# Fitting a Minibinder to a Campylobacter Single-Stranded DNA-Binding Protein

This site posed a problem of mixed chemistry. Aromatic and aliphatic side chains lay among acidic and basic ones, so a binder had to cover nonpolar surface while accommodating nearby charges. The target was a single-stranded DNA-binding protein from Campylobacter sp., possibly one domain of it, and the binder had 84 residues. Every structure and binding effect described here was computed, not measured.

Target sequence: MNIVILKGRLTRDSEIKEFQGGGKVLNNALALSRVWYDQDRNKHEETDFVDIKANFVDIKANNGVADFIAKWFKKGDGISIEGRLKQESWHDKETGANRSRIVVLVENAFLS

Starting binder: DEEELDRAMRRIVRLYRRFQRRNAGLFDDLGEDDDDDDDDDDEAVAKVRRVYRMVRRFQKAYIAGNVTDSDARRFLRRLRAAIQ

Folding the sequences together gives this model.
């Protein structure tokens, strides 16, 4: 099972790249919520009452989902997504390095 | 008609984003088990849950390419009624 559900804000305006086969691809990133509360924050131990992390998650969308995101969302807009994790790997011809990233392949996007 | 669909969609998006801002705290409380209560306090949460489910279903259909301009105009009327 490979399911990701995230709510965050787009880090930039989206651009669509079209391929000769008619496919459409959108690449962007989400800035995730930086604040949560642990379940035991009322206990006497001084655990984090707020654990704030700045997380940026790369997202990728195809076709209708890409069109929806590009048309109705701008940089800084809240968005909720459902999708799956995917590792993308490539060889950088300019540096000779093998590169990879983890992306969420977005299967559905929602106004937030 | 693509222009008519876009016009209806702009109205739907604007209306729903406004509803979310007015009810921001209640959107954080969307859970499956909190509508078993008959208190008047549950009516605001129930409305938010209904609107959320309506809009989510509509968005899935729109993304799939299954929404005509007629469908979007009909949904806009339903959304306005549900938000009142």
């Amino acid at each position: 099972m490979n399911i990701v559900i995230l709510k965050g804000r787009l880090t930039r305006d989206s651009e669509i790249k079209e391929f000769q086969g008619g496919g459409k691809v959108l690449n962007n990133a989400l800035a995730l919520s930086r604040v949560w509360y642990d379940q035991d924050r009322n206990k006497h131990e001084e655990t984090d009452f707020v654990d704030i992390k700045a997380n940026f998650v790369d997202i990728k969308a195809n076709n209708g989902v890409a069109d929806f995101i590009a048309k109705w969302f701008k940089k800084g807009d809240g968005i909720s997504i459902e999708g799956r994790l995917k590792q993308e790997s490539w060889h950088d011809k300019e540096t000779g390095a093998n590169r990879s990233r983890i992306v969420v392949l977005v299967e559905n996007a929602f106004l937030s | 008609d693509e222009e008519e669909l876009d016009r209806a969609m702009r109205r739907i998006v604007r209306l729903y984003r406004r509803f979310q801002r007015r009810n921001a705290g209640l959107f954080d409380d969307l859970g499956e088990d909190d509508d078993d209560d008959d208190d008047d306090d549950d009516e605001a949460v129930a409305k938010v849950r209904r609107v959320y489910r309506m809009v989510r279903r509509f968005q899935k259909a729109y993304i799939a390419g299954n929404v005509t301009d007629s469908d979007a105009r009909r949904f806009l009327r339903r959304l306005r009624a549900a938000i009142q």

At the outset, binder helix 1 lay against target Trp72 and Leu111, with salt bridges to Lys71 and Asp77. Helix 2 covered target Val65, Phe68 and Phe110 and reached Glu82. Each round applied replacements to the best binder so far, called the reference.

## Helix 1 and the face of helix 2

Round 1 introduced Tyr16→Arg + Arg17→Val, and predicted affinity was far lower. In helix 1, Tyr16 had rested on target Leu111, while Arg17 had paired with target Asp77 and hydrogen-bonded to the Trp72 backbone. The variant could not be placed reliably, so it was unclear whether the charge beside a leucine or the missing polar contacts mattered more.

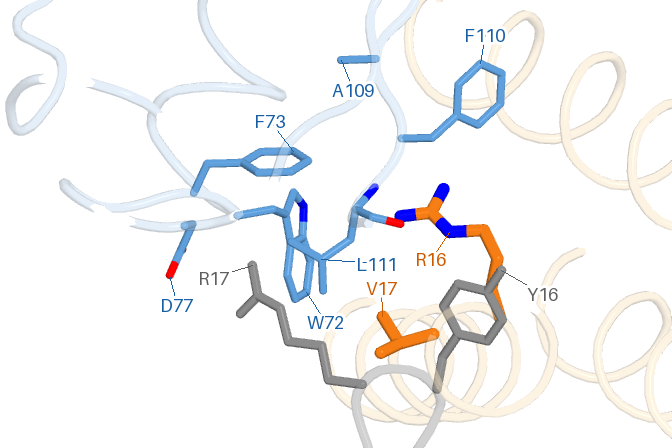
Tyr16→Arg + Arg17→Val near target Trp72, Asp77 and Leu111, with old side chains gray, new ones orange and target residues blue. These views use one predicted model apiece and draw its polar contacts as dashes; some don't hold up in repeat predictions, and the text doesn't count them.

Arg17→Glu + Gln59→Lys, in round 2, also gave much lower predicted affinity. Gln59, on helix 2, had packed against target Phe68, Phe110 and Leu111 and bonded to the Leu111 backbone. No trustworthy complex emerged. Glu17 might have repelled target Asp77, and lysine might have suited the nonpolar surroundings poorly.

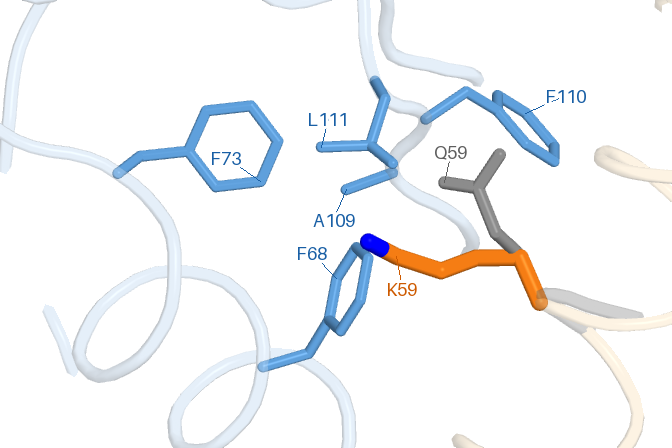
Gln59→Lys near target Phe68, Phe110 and Leu111, with the variant laid onto the earlier design's pose.

With Tyr52→Arg + Lys60→Arg in round 3, predicted affinity was higher. On helix 2, Arg52 reached target Ser112, whereas tyrosine had made no steady contact. Arg60 kept the lysine's packing on target Phe110 and took over the Glu82 salt bridge from binder Arg56. Its flat guanidinium group plausibly suited an acid beside an aromatic ring. Binder Glu32 also settled against target Ile5. Both replacements entered the reference.

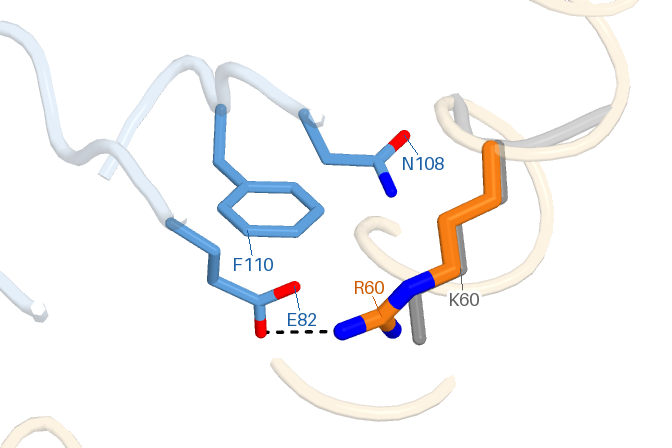
Lys60→Arg beside target Glu82, Asn108 and Phe110.

## The rim near target Ser112

Round 4 tested Phe27→Gln + Arg52→Tyr, for which predicted affinity was lower. Phe27, in helix 1, had only grazed target Lys7 and Ser112, and neither new residue touched the target steadily. Binder Glu32 left target Ile5, while binder Arg56 regained Glu82.

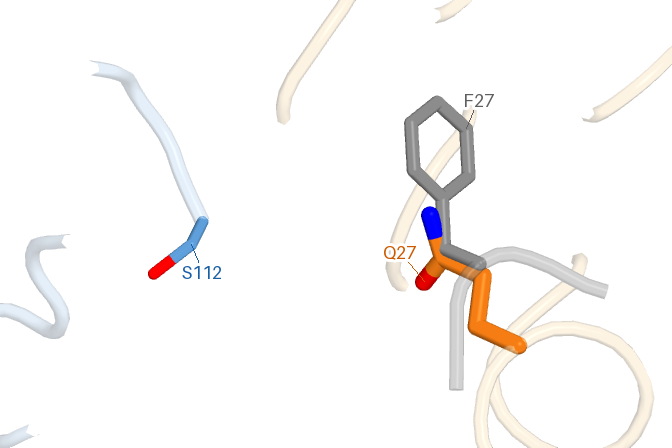
Phe27→Gln near target Ser112.

Gln20→Leu + Arg52→Tyr left predicted affinity about the same in round 5, and the reference was retained. Position 20 in helix 1 traded a hydrogen bond to the target Leu111 backbone for packing on Leu111 and Ser112. Position 52, Glu32 and Arg56 of the binder changed as in round 4. Unless leucine was compensating, Arg52 contributed little, which pointed tentatively to Arg60 in round 3 and Gln27 in round 4.

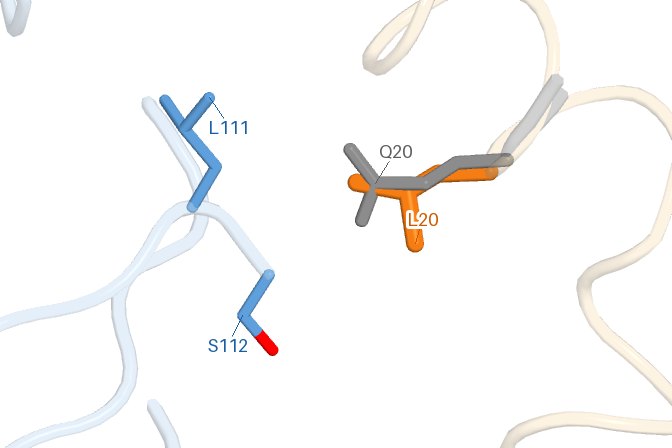
Gln20→Leu beside target Leu111 and Ser112.

## The binder loop and helix 2

In round 6, Glu32→Arg + Arg56→Ser gave lower predicted affinity. Glu32, in the binder's loop, had packed on target Ile5 and hydrogen-bonded to Ser80. Arginine did neither, perhaps because target Lys7 was nearby. Ser56 still touched target Phe110 but lacked the arginine's hydrogen bond to the Ser112 backbone.

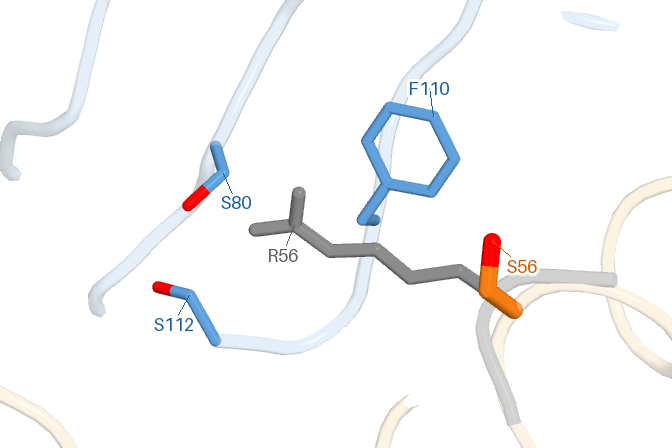
Arg56→Ser near target Ser80, Phe110 and Ser112.

Predicted affinity was far lower after Arg56→Leu + Ile63→Leu in round 7. Leu56 stayed on target Phe110 without bonding to Ser112. Leu63, also on helix 2, kept target Phe68 but lost Val65, suggesting that branching mattered even between isomers. Helix 1 contacts rearranged too, with binder Val13 leaving target Leu111.

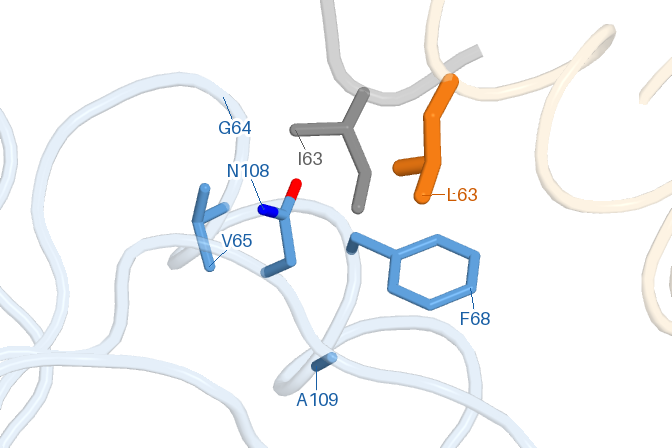
Ile63→Leu near target Val65 and Phe68.

## Helix 1 along target Trp72

Round 8 combined Val13→Ala + Asp28→Glu, and predicted affinity was lower. Val13 had contacted both target Trp72 and Leu111, whereas alanine merely brushed Leu111, probably leaving a nonpolar gap. Binder Arg17 also lost its bonds to target Trp72 and Asp77. Asp28 had scarcely reached target Lys7, and glutamate found no steady partner.

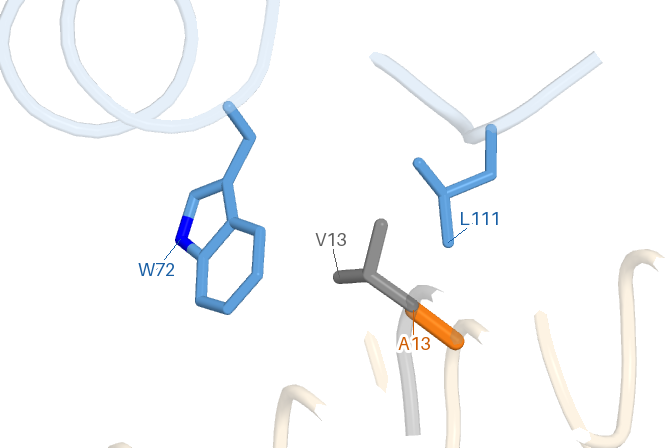
Val13→Ala near target Trp72 and Leu111.

For Arg17→Leu + Arg60→Gln, in round 9, predicted affinity was much lower. Leu17 packed on target Leu111 in place of the arginine's polar contacts, and neutral Gln60 lost both target Glu82 and Phe110. Binder Arg56 left Phe110 as well, and binder Ile63 left target Val65. With both helices disturbed, neither replacement could be singled out.

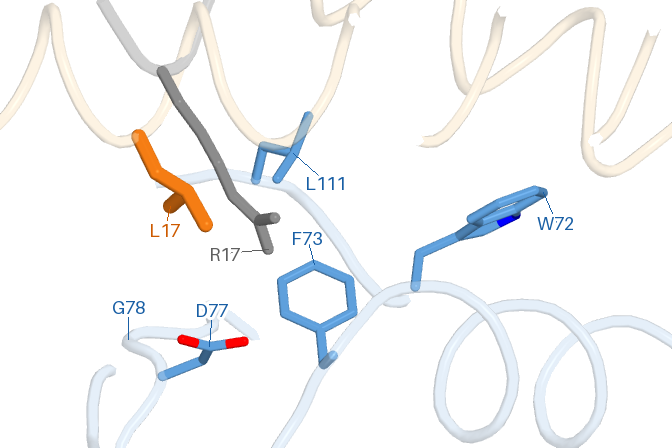
Arg17→Leu near target Trp72, Asp77 and Leu111.

Arg10→Tyr + Phe27→Tyr made no appreciable difference to predicted affinity in round 10 and was not adopted. Tyr10 lay on target Trp72 as arginine had, and Tyr27 skimmed target Lys7 and Ser112 as phenylalanine had. Binder Tyr62 lost its hydrogen bond to Trp72, apparently at little net cost.

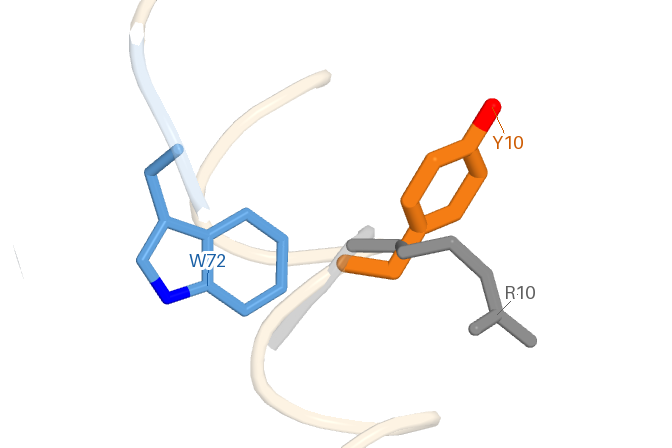
Arg10→Tyr beside target Trp72.

## Around target Phe68 and Phe110

Round 11 brought Asp6→Asn + Gln59→Lys, with far lower predicted affinity. Asn6, early in helix 1, touched target Lys71 but could not form the aspartate's salt bridge. Lys59 kept target Phe68 but left Phe110 and Leu111, hydrogen-bonding to Asn108 and the Ala109 backbone. The binder shifted, and helix 1 lost contacts with target Trp72 and Leu111. The lysine's amine may have sought polar partners at the expense of packing.

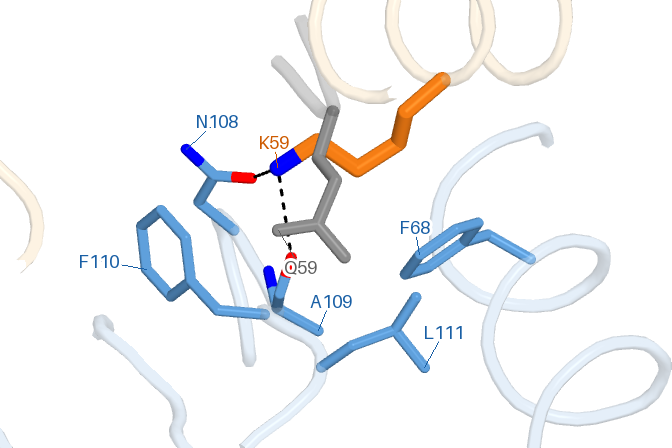
Gln59→Lys among target Phe68, Asn108, Ala109, Phe110 and Leu111.

Gln59→Arg + Ile63→Phe likewise produced much lower predicted affinity in round 12. The old residues had together covered target Val65, Phe68, Phe110 and Leu111, and the variant had no dependable placement. Crowding was possible, although every variant with a positive charge at position 59 had fared badly.

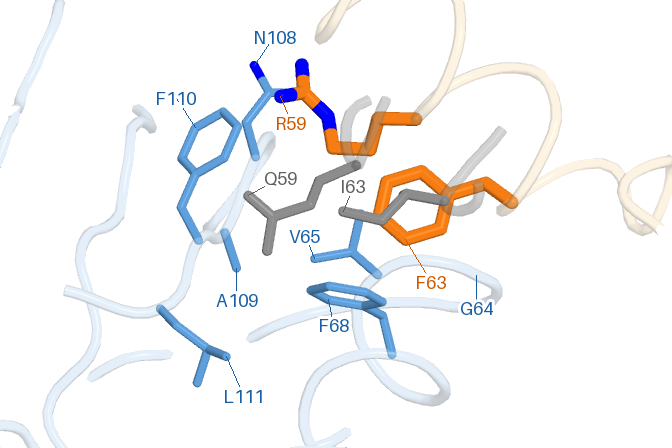
Gln59→Arg + Ile63→Phe near target Val65, Phe68, Phe110 and Leu111.

In round 13, Phe27→His + Arg56→Tyr led to lower predicted affinity. His27 lost the phenylalanine's faint contacts. Tyr56 packed on target Phe110 without the Ser112 backbone bond, while binder Arg60 lost Phe110 and binder Gln59 lost target Leu111. The added ring may have disturbed its neighbors.

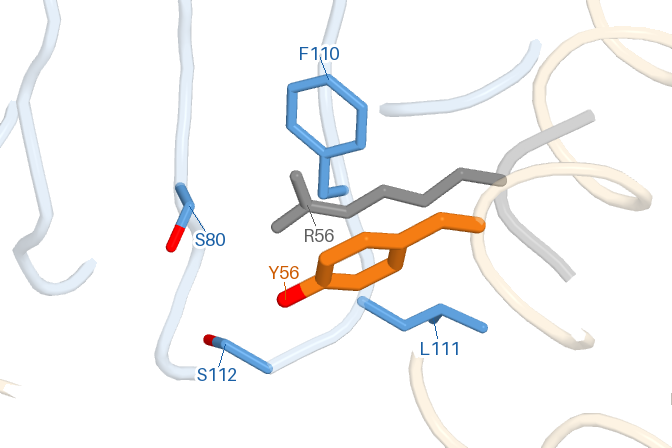
Arg56→Tyr near target Phe110, Leu111 and Ser112.

Predicted affinity was also lower for Tyr16→Ser + Arg60→Trp in round 14. The small serine hardly reached target Leu111, on which tyrosine had rested. Trp60 lay against target Asn108, giving up Glu82 and Phe110. Binder Arg56 recovered the Glu82 salt bridge, which evidently did not offset the losses.

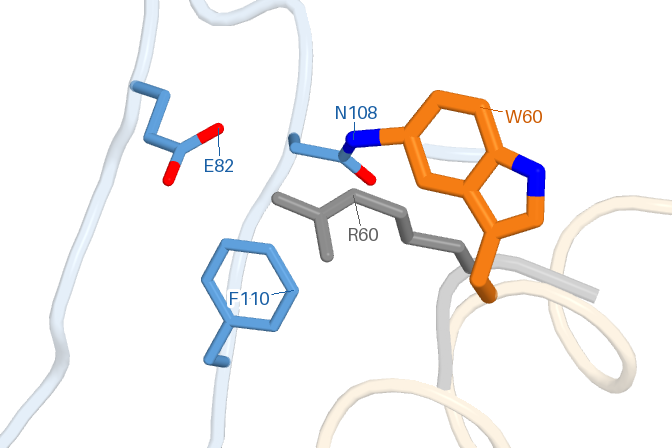
Arg60→Trp near target Glu82, Asn108 and Phe110.

Round 15 introduced Val13→Ile + Gln59→Glu, and predicted affinity was higher. Ile13 kept target Trp72 and Leu111, its extra carbon perhaps filling the space better. Glu59 stayed on target Phe68 and Phe110 and exchanged packing on Leu111 for a hydrogen bond to its backbone, where a carboxylate could accept from the amide. Binder Asp6 gained target Trp72 and binder Ile63 gained target Asn108, although binder Arg17 lost its Trp72 backbone bond. This variant became the reference.

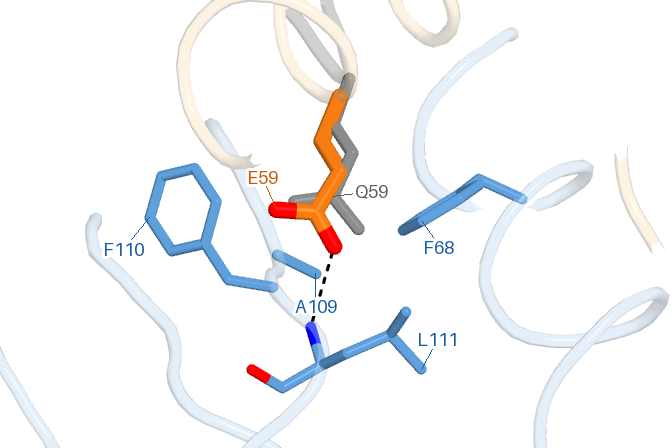
Gln59→Glu among target Phe68, Phe110 and Leu111.

## Polar contacts across the site

Glu32→Ser + Arg56→His resulted in lower predicted affinity in round 16. The short serine lost the glutamate's contacts with target Ile5, Lys7 and Ser80. His56 kept target Phe110 and added a bond to the Ser112 backbone, so the loop offered the more visible explanation, although losing the charge at position 56 might also have mattered.

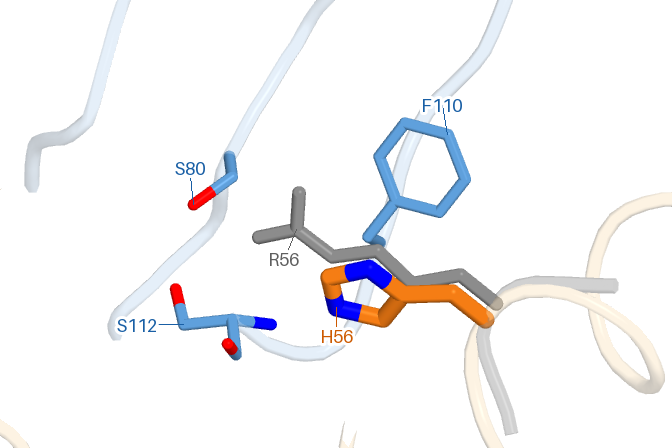
Arg56→His near target Ser80, Phe110 and Ser112.

After Glu2→Ser + Arg17→His in round 17, predicted affinity was essentially unchanged, and the reference stood. Ser2, at the start of helix 1, lost the salt bridge to target Lys71. His17 lost that to target Asp77 and only grazed Leu111. Both bridges thus seemed dispensable here. The earlier declines involving position 17 may have reflected the accompanying replacements or the particular side chains tried.

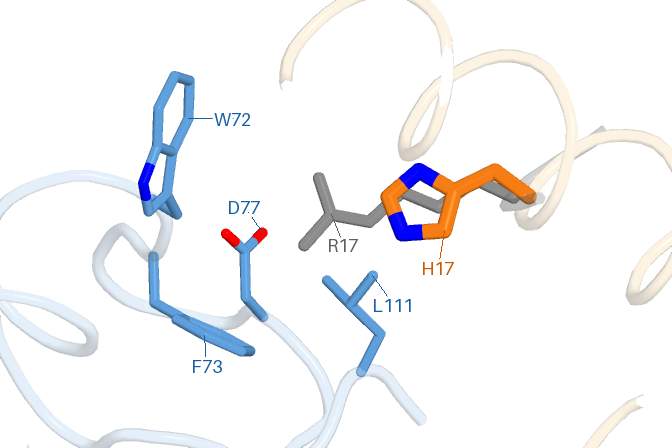
Arg17→His near target Trp72, Asp77 and Leu111.

Round 18 examined Gln20→Met + Glu59→Gln, and predicted affinity was lower. Methionine only brushed target Ser112, against which Gln20 had packed. Gln59 kept the glutamate's contacts and added packing on target Leu111, while binder Ile63 moved from target Asn108 to Gly64. The result was consistent with a preference for glutamate, but the contacts did not explain it and Met20 might have contributed.

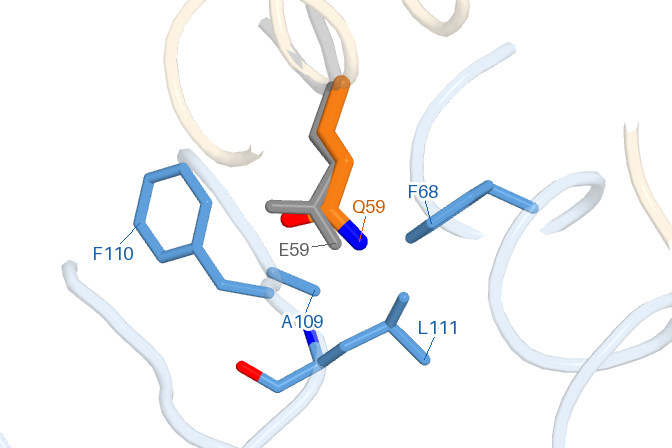
Glu59→Gln among target Phe68, Phe110 and Leu111.

## The interface as a whole

The best design came from round 15 and carried Val13→Ile + Tyr52→Arg + Gln59→Glu + Lys60→Arg. Its predicted affinity was far higher than that of the starting binder, and its interface was modelled with confidence.

Final binder: DEEELDRAMRRIIRLYRRFQRRNAGLFDDLGEDDDDDDDDDDEAVAKVRRVRRMVRRFERAYIAGNVTDSDARRFLRRLRAAIQ

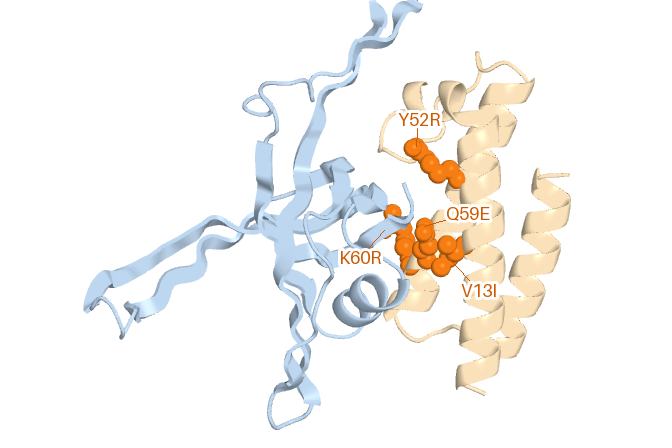
The final complex, with the target pale blue, the binder pale orange and side chains that differ from the start as orange spheres.

Because replacements came in pairs, preferences at single positions remained inferences. On helix 1, the predictions favored covering target Trp72 and Leu111 with a branched nonpolar residue such as Ile13 and a large one such as Tyr16. Binder Met9, Arg10 and Tyr62 completed the cover of Trp72, and Asp6 paired with target Lys71.

On helix 2, they favored Ile63 against target Val65 and Phe68, Glu59 at the target Leu111 backbone, and Arg56 and Arg60 on target Phe110, the latter also pairing with Glu82. In the loop, they favored a glutamate at position 32, reaching target Ile5, Lys7 and Ser80.

The predictions argued most consistently against a positive charge at binder position 59 and against replacing Arg56. They also disfavored variants with small residues at 13 or 16, leucine or phenylalanine at 63, no charge at 60, or an aliphatic or acidic residue at 17. Serine at 2, tyrosine at 10 or 27, histidine at 17 and leucine at 20 appeared to be tolerated.